The target is a B3 domain-containing protein from Sesamum.

Target sequence: MTTFPNRIFAVLASIFLPVAEDCWKMKKVLTLSDVDGSSKLLLAKVLVQKHILPHVMCNPEEGEGVEINVWDVDTASEHMLVLKFWTSSKCFVFVKNWANDFVRRDLEEKDQIGLRWDDENSCLEFTLLKKKRT

Starting binder sequence: SLNRVNDEKIYRIFRRIAGGVSPELDRLVDRLGTLLREAAAVRRAMAREGASAALIERRNEVRLRAFAVQMRIHNELPDRERQERLYQELRNQ

The predicted pose of the binder on its target:
């Protein structure tokens, strides 16, 4: 244990620690609609604009949306979601594989997920930060 | 989607730098190997069974223990040159 930051602590913490929860810049407590089988994950507009849009070249409001590669840190698996903007609700949403790839693995209302952008691999990373209580 | 740091690469780095240096470091490197194998087993269980509260708690416990062992290995290395090599190899992942 150290009383001050050092380089090795930072590297290992970024890979291995629960304290790395501070590095998950996008967190969401899942709502019923996120887990009801409709295969959509709603994300706050401000968070997507701040943490995802700077890294994509296409406008997610155009066409069929933008494909985003997602690395699931908990299972070490690759996935692909489609990011769209829904003008009627003024929100961003991940669609397509959300239910089959994530909700199917026992995600429930009130679970807290974390998302963060990985510049080195040009992908989004996913983890389940906390399971709902009881 | 590309080159993720994986447990096998991490273990090989620690083995190469800290293995054979002292009996204490050998025990720590062996313990790290066991913890990383358990981490892989938890990942497989989550992929197979889903993200139960018990598996999430186990994931967190194993990650914390692996971190602690890695820090101990680093801090127990006999000189700054080995510590710097470890840092550089881990950072280059």
């Amino acid at each position: 244990m150290t009383t001050f930051p050092n380089r090795i602590f930072a590297v290992l913490a970024s890979i291995f620690l629960p304290v790395a929860e501070d590095c998950w810049k996008m967190k969401k407590v899942l709502t019923l609609s996120d887990v009801d089988g409709s295969s959509k994950l709603l994300l706050a507009k401000v968070l997507v604009q701040k943490h995802i849009l700077p890294h994509v070249m296409c406008n997610p409001e155009e066409g069929e949306g933008v494909e985003i590669n997602v690395w699931d840190v908990d299972t070490a698996s690759e996935h692909m979601l489609v990011l769209k903007f829904w003008t009627s609700s003024k929100c961003f949403v991940f669609v397509k594989n959300w239910a089959n790839d994530f909700v199917r693995r026992d995600l429930e209302e009130k679970d807290q997920i974390g998302l963060r952008w990985d510049d080195e691999n040009s992908c989004l990373e996913f983890t389940l930060l906390k399971k709902k209580r009881t | 989607s590309l080159n993720r740091v994986n447990d096998e690469k991490i273990y090989r780095i620690f083995r190469r730098i800290a293995g054979g240096v002292s009996p204490e470091l050998d025990r720590l490197v062996d313990r790290l190997g066991t913890l990383l194998r358990e981490a892989a087993a938890v990942r497989r269980a989550m992929a197979r069974e889903g993200a139960s509260a018990a598996l999430i708690e186990r994931r967190n416990e194993v990650r914390l223990r692996a971190f602690a062992v890695q820090m101990r290995i680093h801090n127990e290395l006999p000189d700054r040159e080995r510590q710097e090599r470890l840092y550089q190899e881990l950072r280059n992942q």

All structures and binding outcomes described here are computer predictions, and none has been measured.

Round 1 substitutes H to F at position 74, in the binder's third helix. Under this variant, interaction with the target is predicted to be essentially unaffected. H74 rests against target I8, and the phenyl ring keeps that contact while also reaching target F4. Binder E84 meets F4 as well. The added nonpolar contact brings no evident advantage, and the starting design remains the parent sequence, the best so far and the basis for the next round.

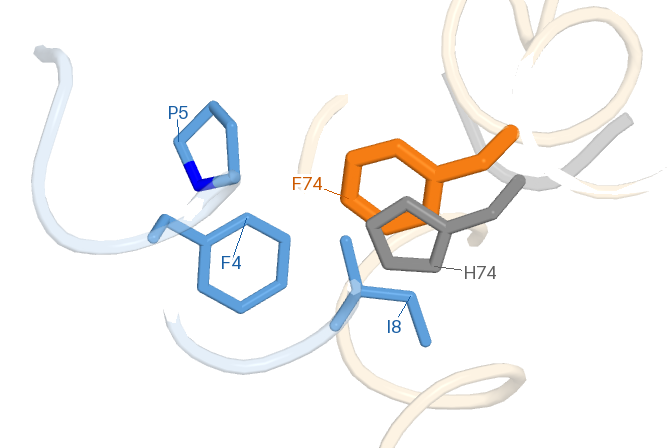
H to F at position 74 beside target F4, P5 and I8, with the old side chain gray, the new one orange and target residues blue. In every panel, a dashed line is a polar contact in that particular model; the text counts only contacts that most of the models share.

Round 2 substitutes M to I at position 46, in the second helix. This renders the binder more potent at binding the target, according to the model. The methionine lies against target D74, whereas the isoleucine lies against neighbouring T75. A shorter, branched hydrocarbon plausibly suits the methyl group of threonine better than a long, flexible chain suits a carboxylate. I46 enters the parent sequence.

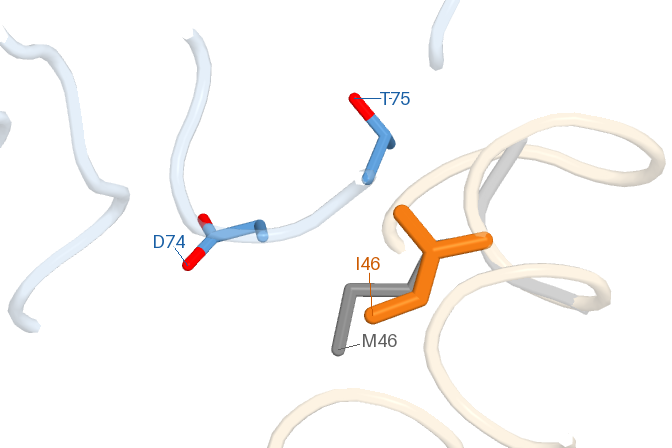
M to I at position 46, with target D74 and T75.

Round 3 substitutes H to Y at position 74. When introduced into this binder, the tyrosine has no appreciable effect on predicted binding. It touches target I8 just as histidine does, with no hydrogen bond to the target from its hydroxyl. Elsewhere, binder L64 gains contact with target L17, while binder L36 and R63 lose target F16. The parent sequence keeps H74.

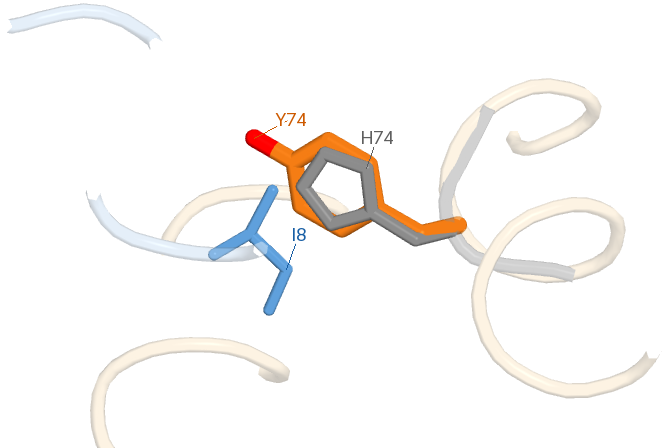
H to Y at position 74, with target I8.

Round 4 combines S to M at position 1, R to K at position 59 and F to D at position 67. Together they make predicted binding weaker. At the binder's N terminus, M1 finds target W71. In the third helix, K59 preserves the arginine's salt bridge to target D74 and its hydrogen bond to the backbone of target L128. The sharpest change is further along that helix, where F67 lies among target F9, L12, A13 and L17, and the aspartate gives these up for V19. Replacing an aromatic ring with a charge in a hydrophobic patch is the likeliest cause, although it is not tested alone. None of these substitutions is kept.

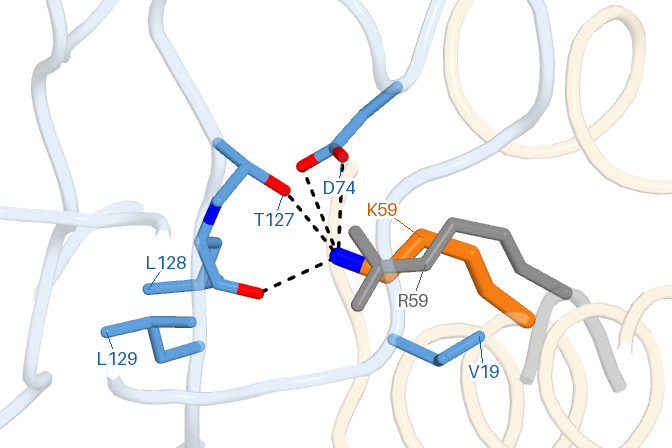
R to K at position 59, with target V19, D74, T127, L128 and L129.

Round 5 substitutes A to E at position 66, in the third helix. With this variant, the modelled interaction is about as favourable as before. Both side chains touch target F16, and the glutamate forms no salt bridge with the target. Binder R43 picks up target A76 as binder L36 loses F16. The position appears to have room for a longer, charged residue, but the parent sequence retains alanine.

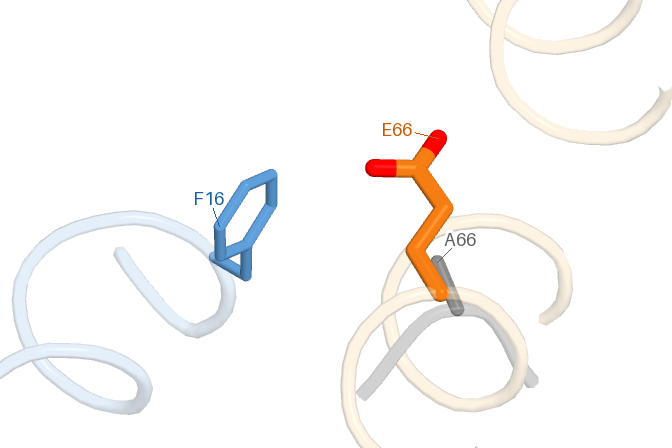
A to E at position 66, with target F16.

Round 6 substitutes A to Q at position 53, near the start of the third helix. The change is expected to leave the binder neither more nor less potent. Glutamine meets target K131, as alanine does, and its amide adds no hydrogen bond across the interface. A53 stays.

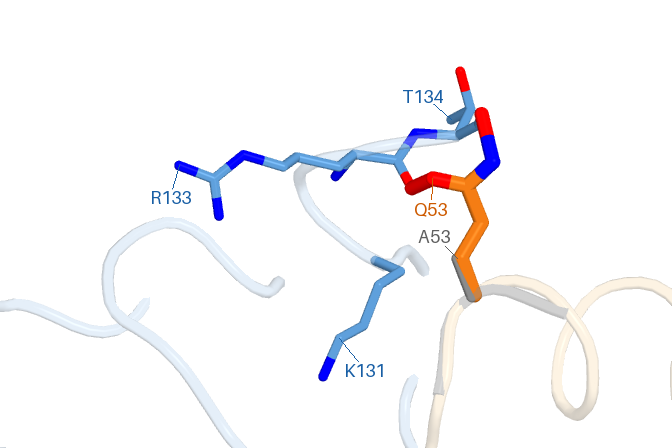
A to Q at position 53, with target K131, R133 and T134.

Round 7 substitutes Q to W at position 70, also in the third helix. Placed in this binder, tryptophan has little effect on computed binding. Q70 touches target L12 and F16, and the indole extends this to I15. However, binder I10 loses target F16 and binder M71 loses target I8, while binder L64 gains target L17. The large ring may simply redistribute contact over this hydrophobic surface, and it is not adopted.

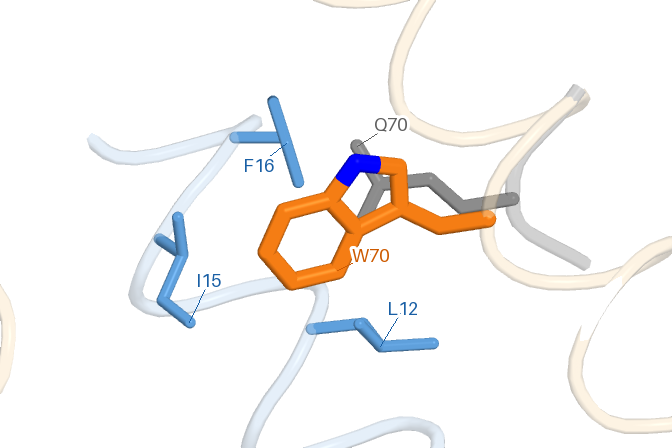
Q to W at position 70, with target L12, I15 and F16.

Round 8 combines L to V at position 2, I to E at position 46 and R to I at position 80. These make predicted binding much weaker. The model cannot place the binder reliably, so there are no new contacts to interpret. In the parent sequence, L2 in the N-terminal loop and R80 in the fourth helix have no lasting contact with the target, whereas I46 touches target T75. Repulsion between E46 and nearby target D74 is a reasonable suspicion, but the other substitutions cannot be excluded. The variant is dropped.

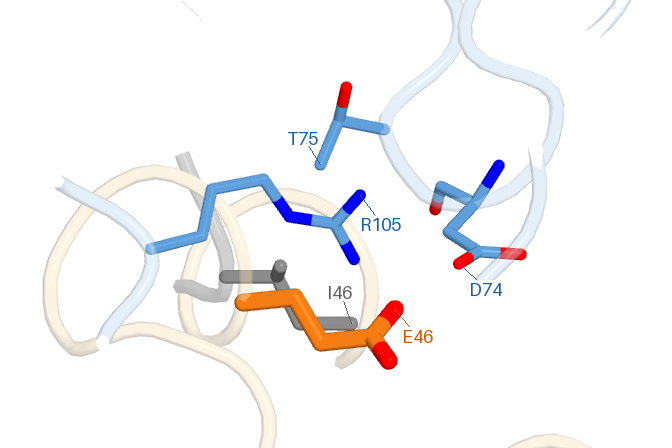
I to E at position 46, with target D74, T75 and R105.

Round 9 substitutes I to R at position 46. Under this variant, interaction with the target is predicted to be strongly disfavoured. The arginine forms salt bridges with target D74 and D106, but abandons T75. Binder R43 and A47 also lose T75, and binder A51 loses its backbone hydrogen bond to target R105. Complementary charge apparently fails to repay the disruption of a close local fit. I46 is retained.

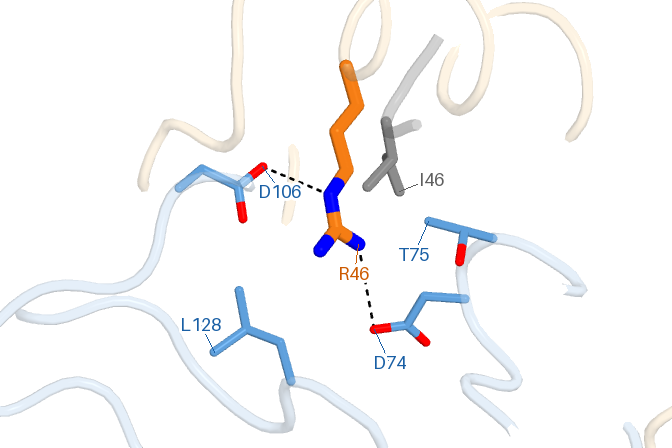
I to R at position 46, with target D74, T75, D106 and L128.

Round 10 combines L to N at position 2, N to R at position 3 and N to S at position 6, all in the N-terminal loop. The set renders the binder more potent in the prediction. Where L2 has no stable partner, N2 touches target E120 and hydrogen bonds to target N121. N3 only grazes target W71, whereas R3 forms a salt bridge with target E125 and lies against target R116, despite their like charges. Position 6 has no consistent target contact with either residue. The new polar pairings probably help secure the loop, though the benefit cannot be assigned to any one substitution. All three join the parent sequence.

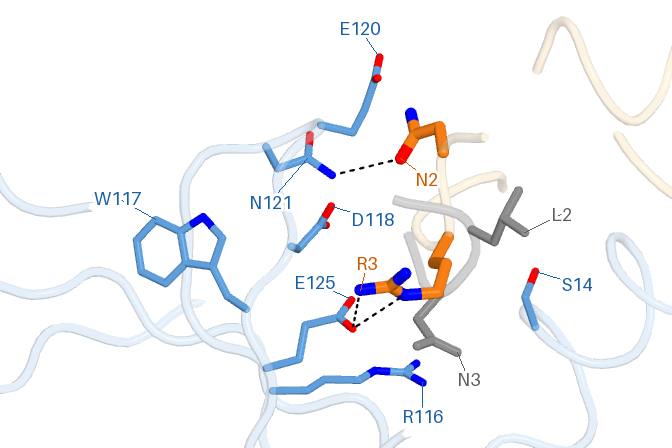
N to R at position 3 and L to N at position 2, with target residues including R116, E120, N121 and E125.

Round 11 substitutes I to Y at position 56, in the third helix. Introducing it impairs predicted binding to the target. I56 sits against target L128, and tyrosine keeps that contact while adding a hydrogen bond to target D74. The contacts alone do not explain the decline, although a bulky ring could crowd an aspartate already engaged by the binder. The parent sequence keeps I56.

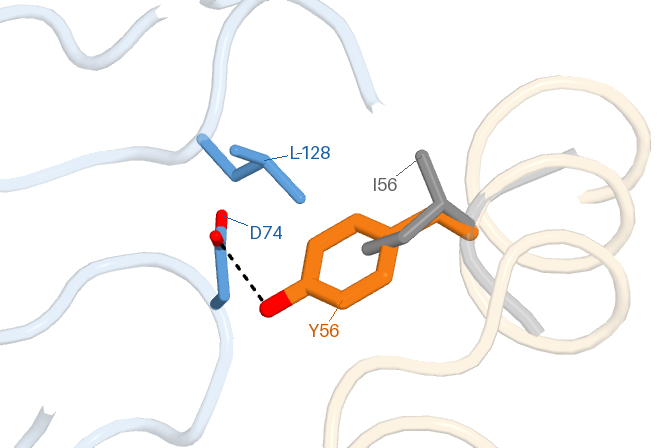
I to Y at position 56, with target D74 and L128.

Round 12 substitutes Q to S at position 70. This makes predicted binding much stronger. Serine touches the same target residues as glutamine, L12 and F16, so the differences lie around it. Binder F14 and L32 now reach target F16, and binder R59 reaches target V19. Binder R63 loses its salt bridge to target D74, and binder M71 loses target I8. One inference is that the small side chain lets F16 settle among the binder's helices. Size cannot be the whole explanation, since tryptophan is tolerated in round 7, perhaps because its own contacts offset its bulk. S70 becomes part of the parent sequence.

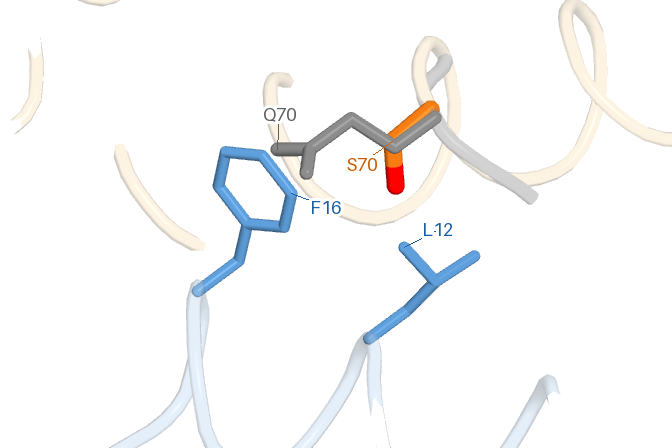
Q to S at position 70, with target L12 and F16.

Round 13 combines I to K at position 46, S to Q at position 52 and R to Y at position 63. The model strongly disfavours interaction under this variant. K46 trades target T75 for a salt bridge with D74, much as arginine does in round 9. In the loop after the second helix, Q52 loses the serine's faint contact with target D106 and K131. In the third helix, Y63 still touches target F16 but lacks the arginine's hydrogen bonds to the backbone of I15 and F16. The binder shifts, and its F14 and L32 come away from F16. Changes at both 46 and 63 could be responsible, and the parent sequence stands.

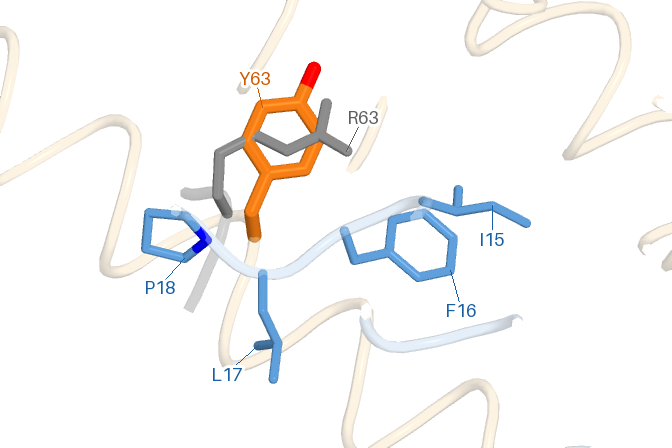
R to Y at position 63, with target I15, F16, L17 and P18.

Round 14 substitutes H to R at position 74. By prediction, this renders the binder about as potent as before. Arginine maintains the contact with target I8, and binder F14 gains target L12. With H, F, Y and R all behaving similarly, the position seems indifferent to which large side chain covers I8. Histidine remains.

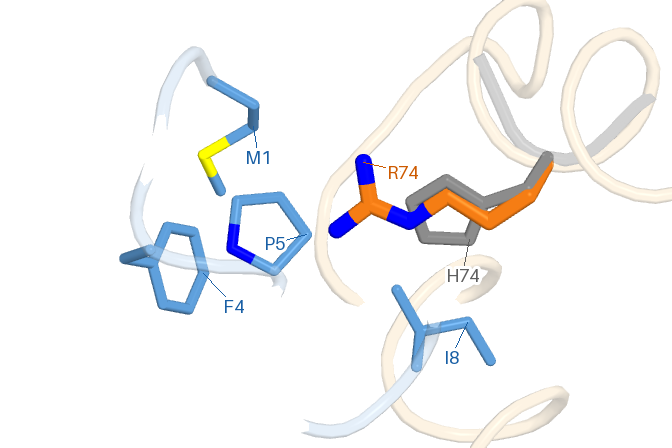
H to R at position 74, with target M1, F4, P5 and I8.

Round 15 substitutes L to V at position 90, in the fourth helix. In this binder it has no clear effect on modelled binding. Leucine touches target I15, while valine touches V11, a turn earlier on the same target helix. Binder F14 gains target L12 as binder S70 loses it. These look like even exchanges of contact, and L90 is kept.

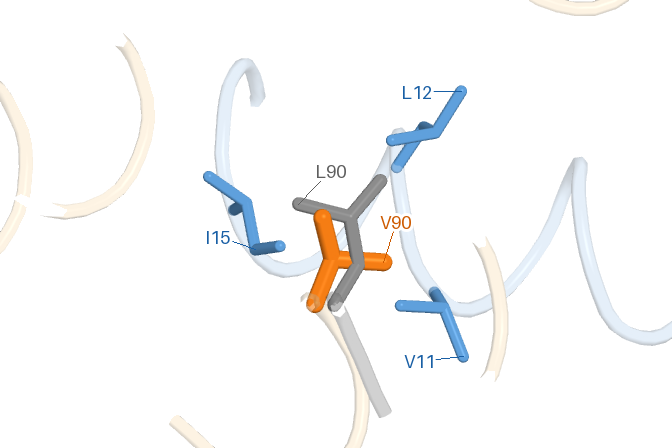
L to V at position 90, with target V11, L12 and I15.

Round 16 combines A to G at position 47, R to F at position 63 and E to L at position 84. The combination is expected to make binding weaker. In the second helix, glycine lacks the methyl group that A47 sets against target T75. F63 keeps target F16 but cannot hydrogen bond to the backbone there. In the fourth helix, L84 exchanges a salt bridge with target R7 for contact with target F4. Binder I10 and F14 also lose F16. Each substitution removes a plausible asset, so none can be singled out, and none is carried forward.

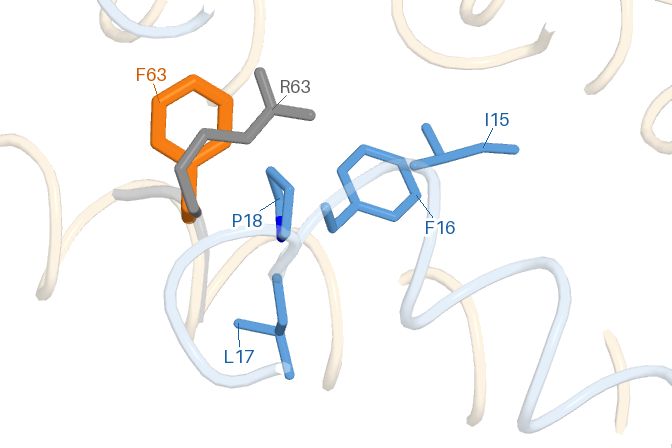
R to F at position 63, with target I15, F16, L17 and P18.

Round 17 substitutes Y to L at position 87, in the fourth helix. Under this variant, the computed interaction is largely unaffected. Leucine covers the same target residues, R7, I8 and V11, suggesting that nonpolar bulk suffices without the ring or hydroxyl. Binder L90 and R91 gain target V11, although R91 also approaches the like charge of target R7. The parent sequence retains Y87.

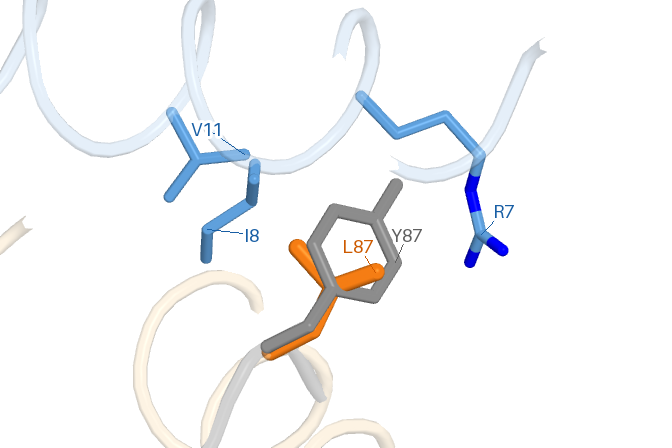
Y to L at position 87, with target R7, I8 and V11.

Round 18 substitutes A to K at position 51, in the loop between the second and third helices. This renders the binder far less potent in the model. A51 uses its backbone to hydrogen bond with the backbone of target R105 and with target K131. Lysine instead forms a salt bridge with target E21, hydrogen bonds to T127 and touches L129. The binder moves, with its R43 losing target D74 and T75 and its I46 losing T75. The long, charged chain is probably incompatible with the loop's original close approach. A51 stays.

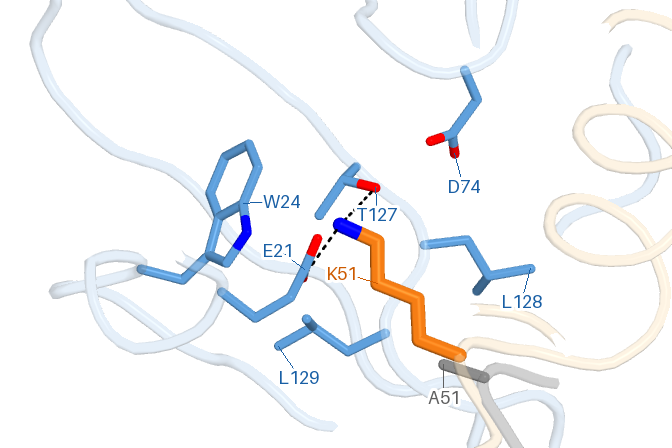
A to K at position 51, with the old binder laid onto the new pose and target E21, W24, D74, T127, L128 and L129 drawn.

The best design overall is the parent sequence established in round 12, carrying N2, R3, S6, I46 and S70. It is predicted to bind much more strongly than the starting design, with a confidently modelled interface.

Final binder sequence: SNRRVSDEKIYRIFRRIAGGVSPELDRLVDRLGTLLREAAAVRRAIAREGASAALIERRNEVRLRAFAVSMRIHNELPDRERQERLYQELRNQ

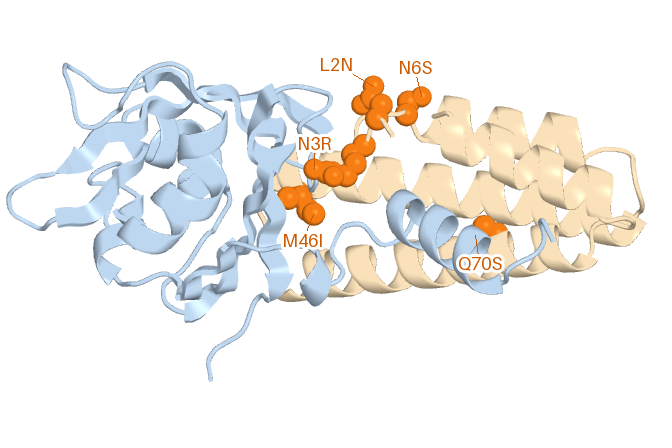
The whole final complex, with the target pale blue, the binder pale orange and the side chains that differ from the start as orange spheres.

For this target, the predictions favour a binder that covers the hydrophobic stretch from I8 to L17 and closely surrounds F16. Binder F67 spans much of this surface, supported by I10, F14, L32, L36 and M71, and a small serine is the preferred residue of those tried at position 70. Binder R63 hydrogen bonds to the target backbone alongside. Variants that replace F67 with an acid or R63 with an aromatic residue fare worse, though always in company with other substitutions.

Around target D74, T75 and L128, the predictions favour compact, uncharged side chains, with isoleucine at binder positions 46 and 56 and alanine at 51, while binder R59 supplies the salt bridge to D74. The binder's N-terminal loop does better with polar residues that meet target N121 and E125. Binder positions 53, 66, 74, 87 and 90 tolerate the alternatives tried without evident gain. The substitutions to avoid are charge at 46, lysine at 51 and tyrosine at 56, where predicted binding falls even when a new salt bridge or hydrogen bond forms.